Mutations in a minibinder against a flatworm fibronectin type III domain protein

The target is a fibronectin type III domain protein from Platyhelminthes, possibly a single domain of it.

Target sequence: MTSLPLGKVKREDAGDYEVVIKNELGEVSVTVQLIVLDKPSAPRQPDVSENTGERVVFHWIEPEFLGISPDVAPTEGITYVVEMREATQRVGKPVTTTKELSTPIDGLQLNKSYIFSVAAKNEVGQSDFVDSKPVSTKLEYGK

Starting binder sequence: PRVIEDGNRVEVYDDDDNLLLRVEREGNTLRVPVARDPEDMRVTFRLGDLEVEIYLDEDEGLVIRIRLV

Predicted structure:
Amino acid sequence: MTSLPLGKVKREDAGDYEVVIKNELGEVSVTVQLIVLDKPSAPRQPDVSENTGERVVFHWIEPEFLGISPDVAPTEGITYVVEMREATQRVGKPVTTTKELSTPIDGLQLNKSYIFSVAAKNEVGQSDFVDSKPVSTKLEYGK
Amino acid sequence: PRVIEDGNRVEVYDDDDNLLLRVEREGNTLRVPVARDPEDMRVTFRLGDLEVEIYLDEDEGLVIRIRLV
Repeated sequence: MTSLPLGKVKREDAGDYEVVIKNELGEVSVTVQLIVLDKPSAPRQPDVSENTGERVVFHWIEPEFLGISPDVAPTEGITYVVEMREATQRVGKPVTTTKELSTPIDGLQLNKSYIFSVAAKNEVGQSDFVDSKPVSTKLEYGK
Repeated sequence: PRVIEDGNRVEVYDDDDNLLLRVEREGNTLRVPVARDPEDMRVTFRLGDLEVEIYLDEDEGLVIRIRLV
């Protein structure tokens, strides 16, 4: 019987640990390959394109830190959680989840200001949301 | 916590279905992916001739105990 105390598990604690277990017949060596998993960092550069006033395409860039190596978990375990709100409201409403780096959002009302938000999620947890700049659905012609 | 055992593999999830840790045995090697800052847990399971206990101790943090059975 052997205890391996690891303390507070941090990324720098990842590695191989040899645990030697002794009994009356001898000793056995067990290797513990510790791998530290984390939630992702937040997505980057949330922005919109193709604004018709009633529809936009909301898009972002992958988090800088994905939290889990592909070798440890199923490939591409990142999903994105998308919310939206009118700029005057504090609480967002769910829109969709996706594995893509963009999503169309339709059904917008003209003459409103919206904020679109996205978080990254893996099997360990979810990042904070990041907000787009306010997006106006006003029609701007001649400009 | 929710524990799923399947052959030489054990997975532990919290109440929100987030992975706390996984243990997979191959020979005398245990591969242990563990979430950073795991929530309180205590699990005991067998992987072949090894009995493994993993728990969060107030003073020592995460502890993995192994014995030959």

All structures and binding effects here are computed predictions, not experimental measurements.

Round 1 tests P33E. Pro33, in the binder's fourth strand, rests against target Ile35, Leu37 and Val72. With this mutation, predicted affinity rises sharply, and the mutant becomes the working design on which further mutations are made. Glu33 keeps the Ile35 and Leu37 contacts, binder Arg31 gains a hydrogen bond to target Ser69 and a salt bridge to Asp71, and binder Ala35 meets target Val124. Proline fits poorly in strands, so its removal may let this one settle against the target.

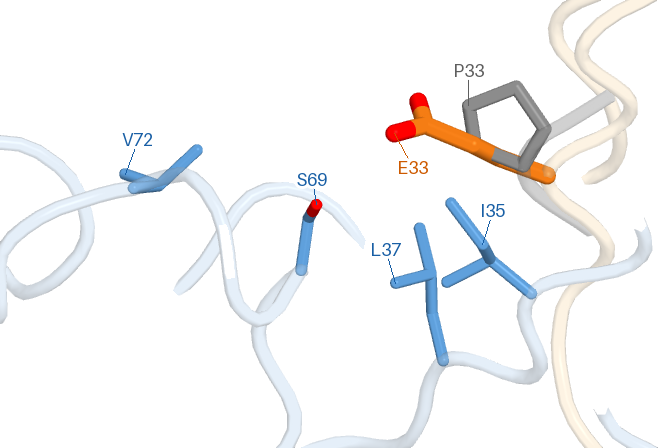
P33E, with the old side chain in gray, the new one in orange, and target Ile35, Leu37, Ser69 and Val72 in blue. The close-ups each come from a single predicted structure, whose polar contacts are dashed; the discussion ignores those that don't recur across predictions.

Round 2 applies R22L in the third strand, where binder Arg22 forms a salt bridge with target Glu123. If leucine is engineered in, the target is predicted to find the binder a far looser partner, so Arg22 stays. Leu22 makes no lasting target contact, and the missing charge pair is the likely cost.

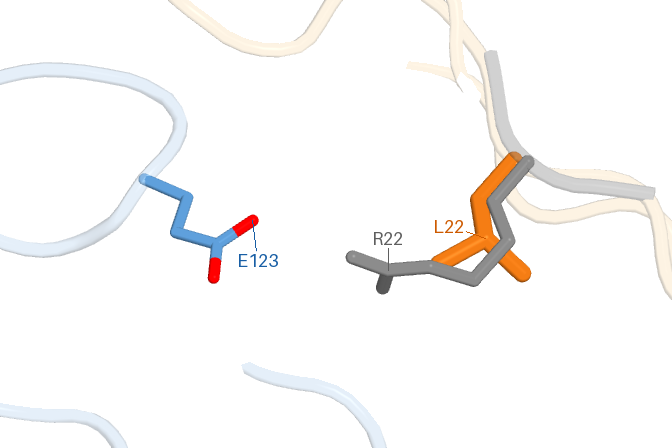
R22L with target Glu123.

Round 3 makes V63I+R65K+I66L in the seventh strand. Binder Val63 touches target Pro5, Arg65 touches Met1 and Ser3, and Ile66 touches Ile21 while bonding to the Thr2 backbone. Predicted binding holds, and the working design is unchanged. These conservative replacements keep those contacts, and Leu66 adds target Val19 and Val30 without evident benefit.

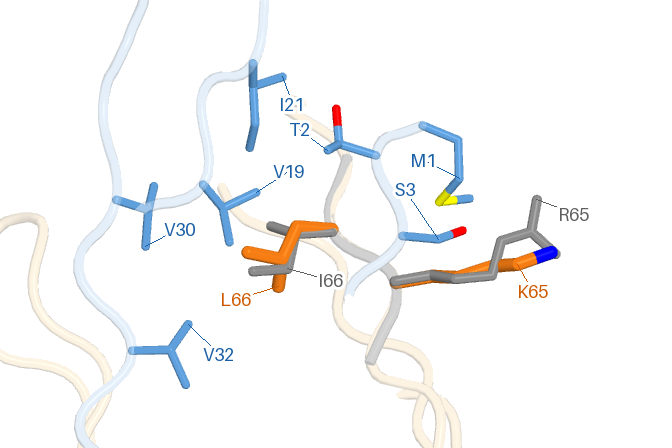
I66L and R65K with target Met1, Thr2, Ser3, Val19, Ile21 and Val30.

Round 4 combines D17H+R22Y+R65I. Binder Asp17, in a loop, grazes target Glu123, Arg22 pairs with it, and Arg65 lies against Met1 and Ser3. As a result of these mutations, predicted affinity decreases, and they are dropped. His17 and Ile65 behave much like their predecessors, but Tyr22 loses the salt bridge, making it the likeliest cause.

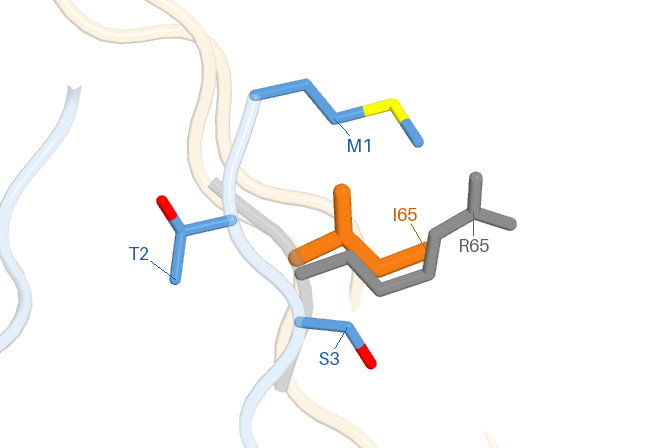
R65I with target Met1, Thr2 and Ser3.

Round 5 introduces A35L+L50N+R65D. Binder Ala35 contacts target Val124, Leu50 in the sixth strand contacts Val30, and Arg65 contacts Met1 and Ser3. This binder is a much weaker predicted hit than the working design and is discarded. Asn50 and Asp65 largely lose touch with the target. Leu35 adds target Leu37 and Glu123, but binder Asn18 and Leu19 lose their hold on Val124 and Glu123. Crowding by Leu35 is plausible, though any of the three could contribute.

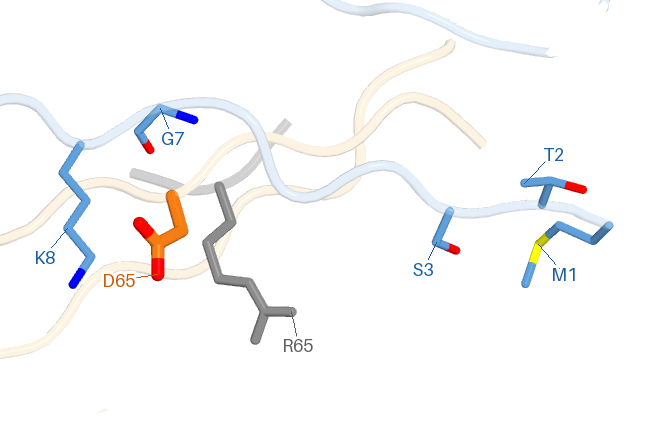
R65D with target Met1, Thr2 and Ser3.

Round 6 tests T29Q+I64R+R65W. Binder Thr29 lies against target Gln33, Ile64 pairs with the Leu4 backbone and touches Leu6, and Arg65 covers Met1 and Ser3. The mutant shows diminished binding in the model and is set aside. All three new residues only skim the target, and the backbone bonds to target Leu4 and, from binder Glu60, to Gly7 disappear. A charge at the nonpolar position 64 may disturb the strand pairing.

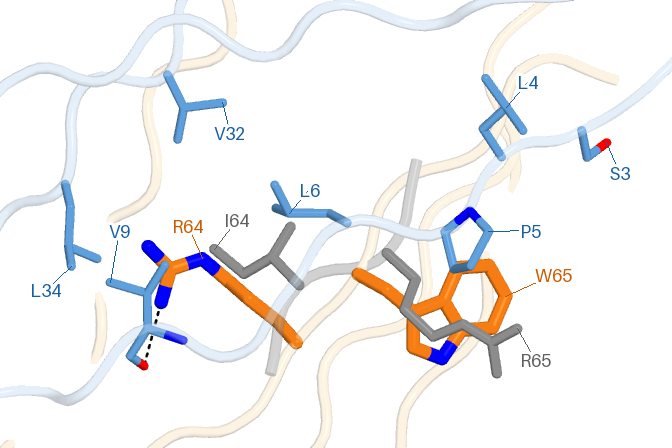
I64R and R65W with target Ser3, Leu4, Pro5 and Leu6.

Round 7 makes R22K+A35V+R67K, where binder Arg22 pairs with target Glu123, Ala35 touches Val124 and Arg67 touches Met1. Through these changes, predicted affinity falls steeply, and none is kept. Each new residue retains its partner, salt bridge included, so their own contacts do not explain the drop. However, binder Asn18 again leaves target Val124 and Leu19 loses its backbone bond to Glu123, perhaps because position 35 is again larger.

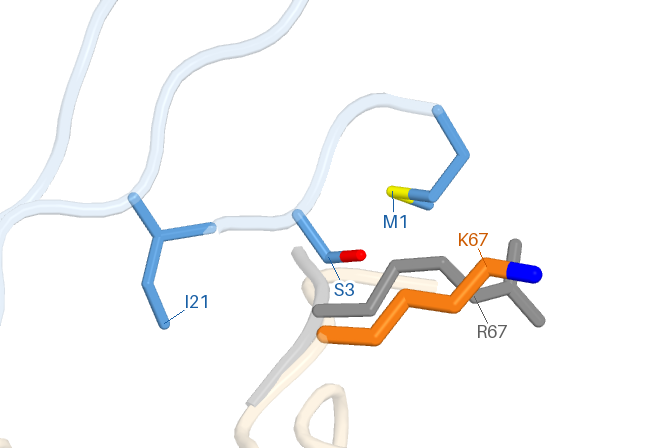
R67K with target Met1, Ser3 and Ile21.

Round 8 applies L30F+E33Y+R65S. Binder Leu30 touches target Val30 and pairs with the Thr31 and Gln33 backbone, Glu33 touches Ile35 and Leu37, and Arg65 touches Met1 and Ser3. With these engineered in, the binder is expected to be a looser partner, so the working design stands. Phe30 adds target Val32, Tyr33 adds Ala73 and Pro74, and Ser65 hydrogen-bonds to Ser3. Binder Arg22 and Arg31 both lose their salt bridges, which may outweigh these additions.

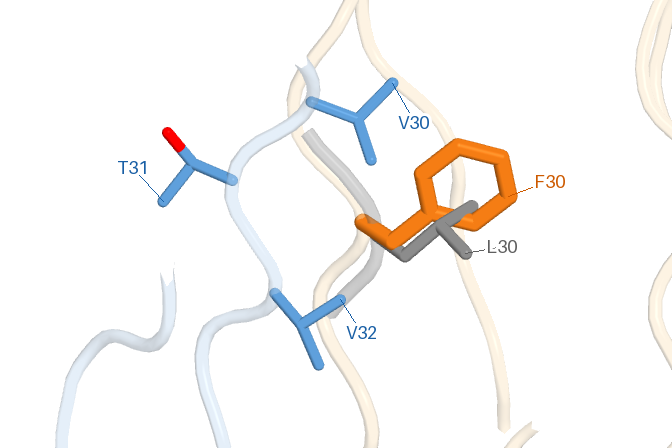
L30F with target Val30, Thr31 and Val32.

Round 9 concerns L19S. Binder Leu19, in a loop, rests on target Glu123 and bonds to its backbone. Predicted binding worsens, and leucine is retained. Ser19 keeps both contacts and adds a hydrogen bond to Glu123, while binder Arg31 loses target Ser69 and Arg65 loses Met1. An exposed hydrogen bond competes with water and may not repay the loss of leucine's nonpolar bulk.

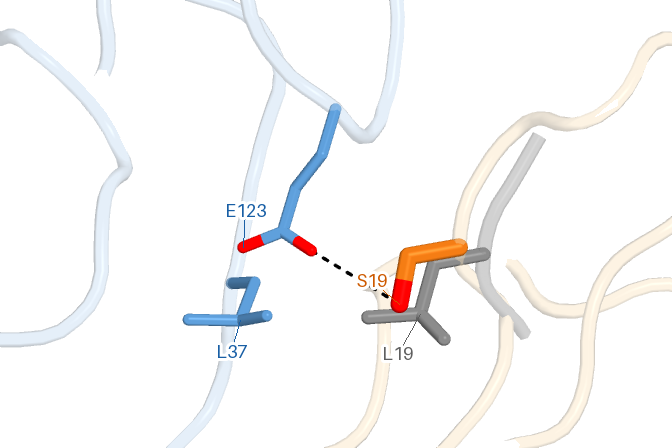
L19S with target Leu37 and Glu123.

Round 10 tests R22F, replacing the binder arginine that pairs with target Glu123. As a result, computed affinity decreases greatly, and the mutation is rejected. Phe22 finds no stable partner, and binder Arg36 now sits near the like-charged target Arg11. As with leucine, an uncharged side chain appears unable to replace the salt bridge.

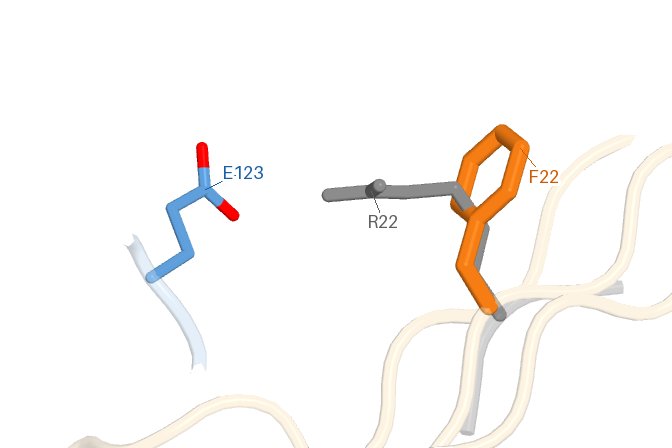
R22F with target Glu123.

Round 11 combines E33D+A35L+R67L. Binder Glu33 contacts target Ile35 and Leu37, Ala35 contacts Val124, and Arg67 contacts Met1. This binder is a far weaker predicted hit and is not pursued. The shorter Asp33 hardly reaches its partners, while Leu67 keeps Met1. Leu35 spreads onto target Leu37 and Glu123, and binder Asn18 and Leu19 detach once more. This recurrence suggests that bulk at position 35 displaces their loop, although that mutation is never isolated.

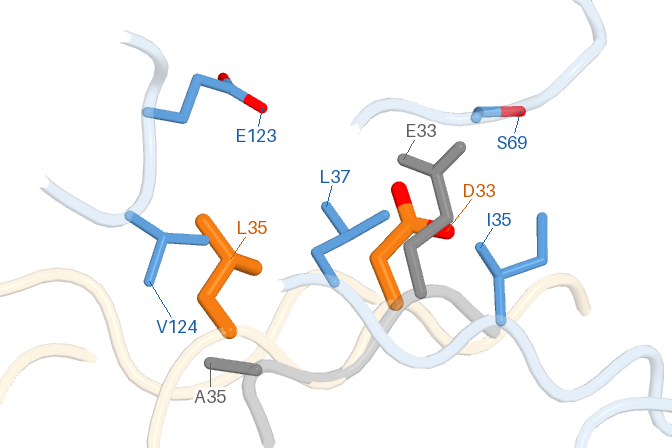
A35L and E33D with target Ile35, Leu37, Glu123 and Val124.

Round 12 makes I66F. Binder Ile66 bonds to the target Thr2 backbone and touches Ile21. The mutant's predicted binding is preserved, and the working design keeps isoleucine. Phe66 adds target Val19 and binder Leu68 reaches Glu27, but binder Leu50 leaves target Val30, so gains and losses may cancel.

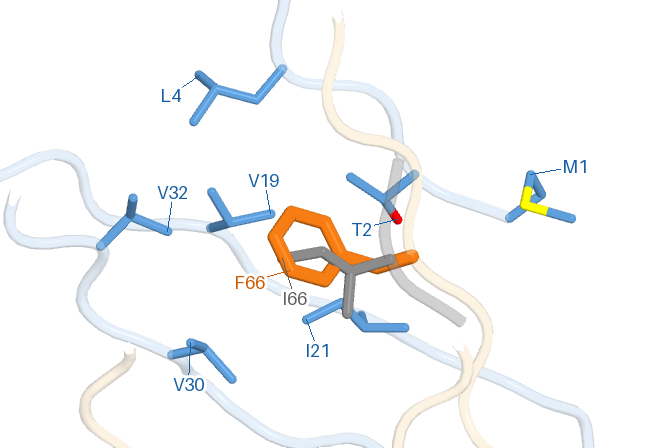
I66F with target Thr2, Val19, Ile21 and Val30.

Round 13 introduces N18F+R36L+I66F. In the binder's loops, Asn18 touches target Val124, and Arg36 bonds to the Leu37 backbone and forms a salt bridge with Asp38. Ile66 contacts Thr2 and Ile21. Through these mutations, predicted affinity rises, and all three enter the working design. Phe18 covers target Lys121, Val124 and Gly125, and Phe66 again adds Val19. Leu36 keeps the backbone bond and trades the salt bridge for packing against target Lys10, Val36 and Asp38. Since I66F alone is neutral, the gain probably involves broader packing by one or both loop residues, or removal of a positive charge near target Lys10 and Arg11.

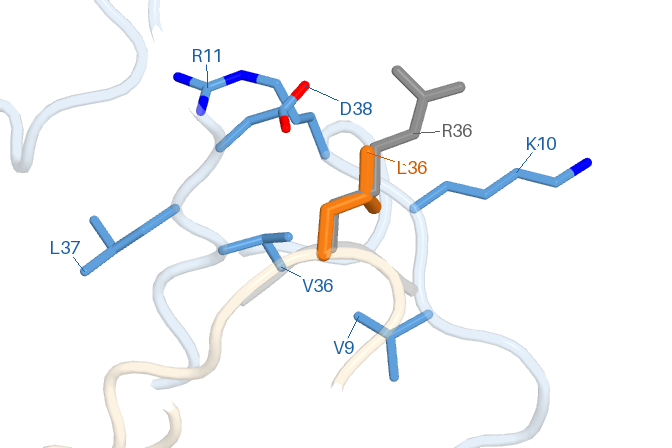
R36L with target Lys10, Arg11, Val36, Leu37 and Asp38.

Round 14 applies E60D+R65K+L68M. Binder Glu60, in a loop, touches target Pro5 and bonds to the Gly7 backbone, and Arg65 touches Met1 and Ser3. Leu68 contacts Glu27 and Val28 and hydrogen-bonds to Asn23. The target is predicted to find this mutant an essentially unchanged partner, and it is not adopted. Asp60 only brushes Gly7, Lys65 keeps its contacts, and Met68 lies on Ile21 and Val28. New packing of binder Leu30 on target Val30 and Phe66 on target Val32 may offset the losses.

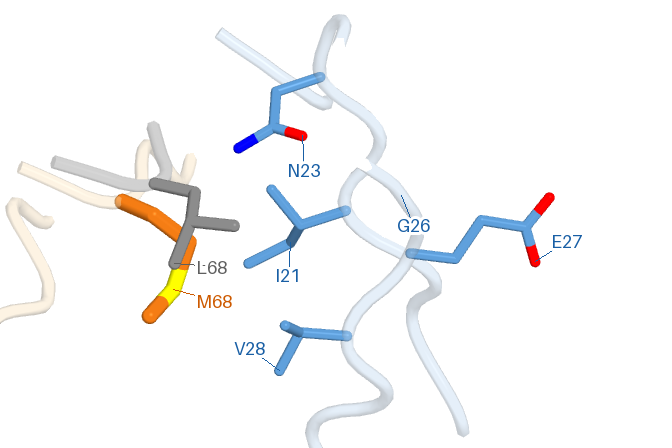
L68M with target Ile21, Asn23, Glu27 and Val28.

Round 15 concerns F66M. Binder Phe66 lies against target Val19 and Ile21 and pairs with the Thr2 backbone. Modelled binding holds, and phenylalanine remains. Met66 keeps the backbone bond and exchanges Ile21 for Val30, while binder Leu68 shifts from target Asn23 and Glu27 to Ile21. This nonpolar patch seems to accept several shapes.

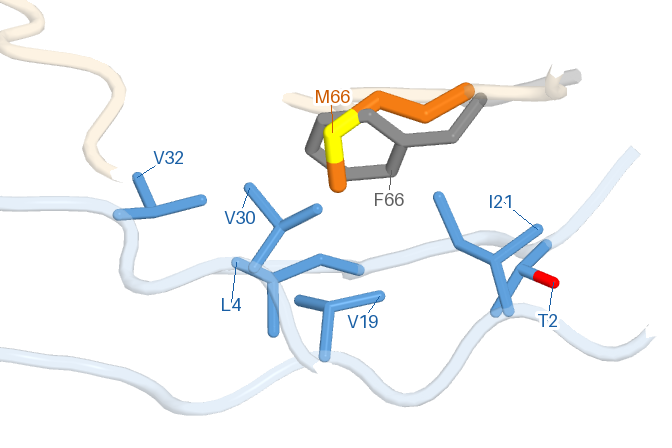
F66M with target Thr2, Val19, Ile21 and Val30.

Round 16 tests I64F. Binder Ile64 bonds to the target Leu4 backbone and touches Leu6. After the mutation, predicted affinity holds, leaving the working design as it is. Phe64 keeps both contacts and also packs against target Leu4 and Val32. The site apparently has room for a ring but does not reward it.

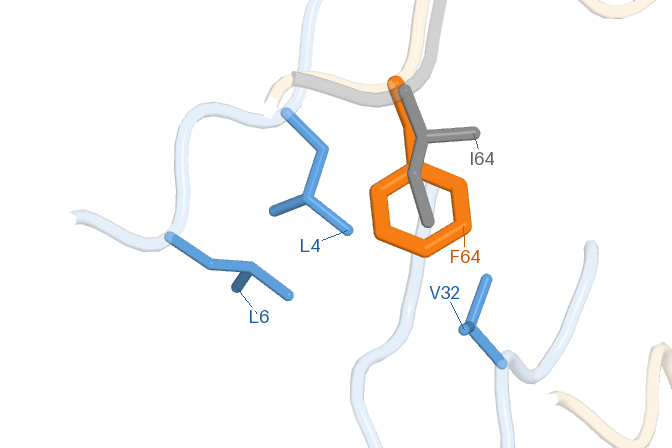
I64F with target Leu4, Leu6 and Val32.

Round 17 makes A35G+L36Y+L62F. Binder Ala35 touches target Val124, and Leu36 contacts Lys10, Val36, Leu37 and Asp38. Leu62, in the seventh strand, touches Leu6 and Val9 and pairs with the Leu6 and Gly7 backbone. This binder is a weaker predicted hit and is not carried forward. Gly35 loses Val124, Tyr36 exchanges target Val36 for Val9, and Phe62 keeps its contacts, although binder Ile64 leaves Leu6. Lost packing and glycine's flexibility are possible causes that this round cannot separate.

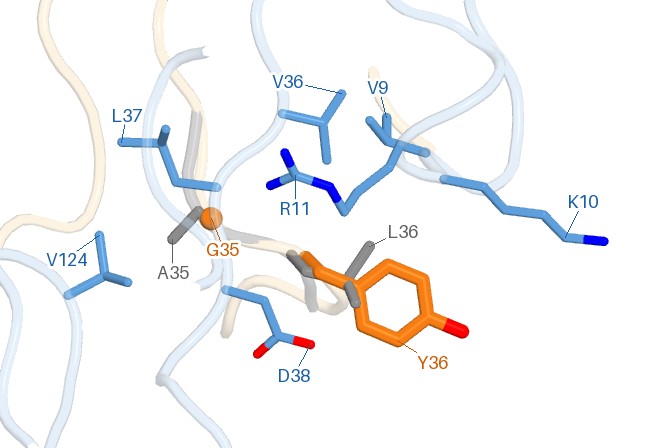
L36Y and A35G with target Val9, Lys10, Val36, Leu37, Asp38 and Val124.

The best design overall comes from round 13 and carries N18F+P33E+R36L+I66F. It is predicted to bind far better than the starting binder, with a confidently modelled interface.

Final binder sequence: PRVIEDGNRVEVYDDDDFLLLRVEREGNTLRVEVALDPEDMRVTFRLGDLEVEIYLDEDEGLVIRFRLV

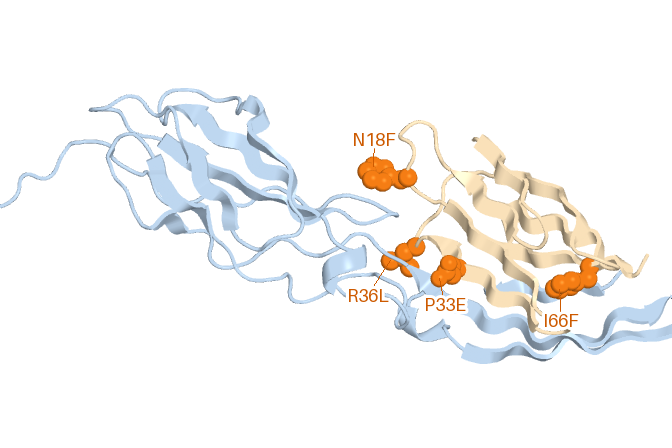
The final complex, with the target in pale blue, the binder in pale orange and the side chains that differ from the start as orange spheres.

The predictions favor a binder that pairs backbone to backbone with two target strands, using binder residues 28 to 34 along target Thr31 to Leu37 and residues 60 to 66 along Thr2 to Gly7. On the first stretch they favor glutamate over proline at position 33, with Arg31 reaching target Ser69 and Asp71. On the second they favor nonpolar side chains at 64 and 66, where shape matters little: isoleucine or phenylalanine serves at 64, and either of these, leucine or methionine at 66.

Around target Glu123 and Val124, the predictions favor binder Arg22 for its salt bridge, Leu19 in the adjoining loop and a small alanine at 35. Phe18 and Leu36 are favored together, with their separate shares unknown. They argue against uncharged residues at 22 and serine at 19 and, on the weaker evidence of combined mutations, against enlarging or removing the side chain at 35, shortening the one at 33 or placing a charge at 64.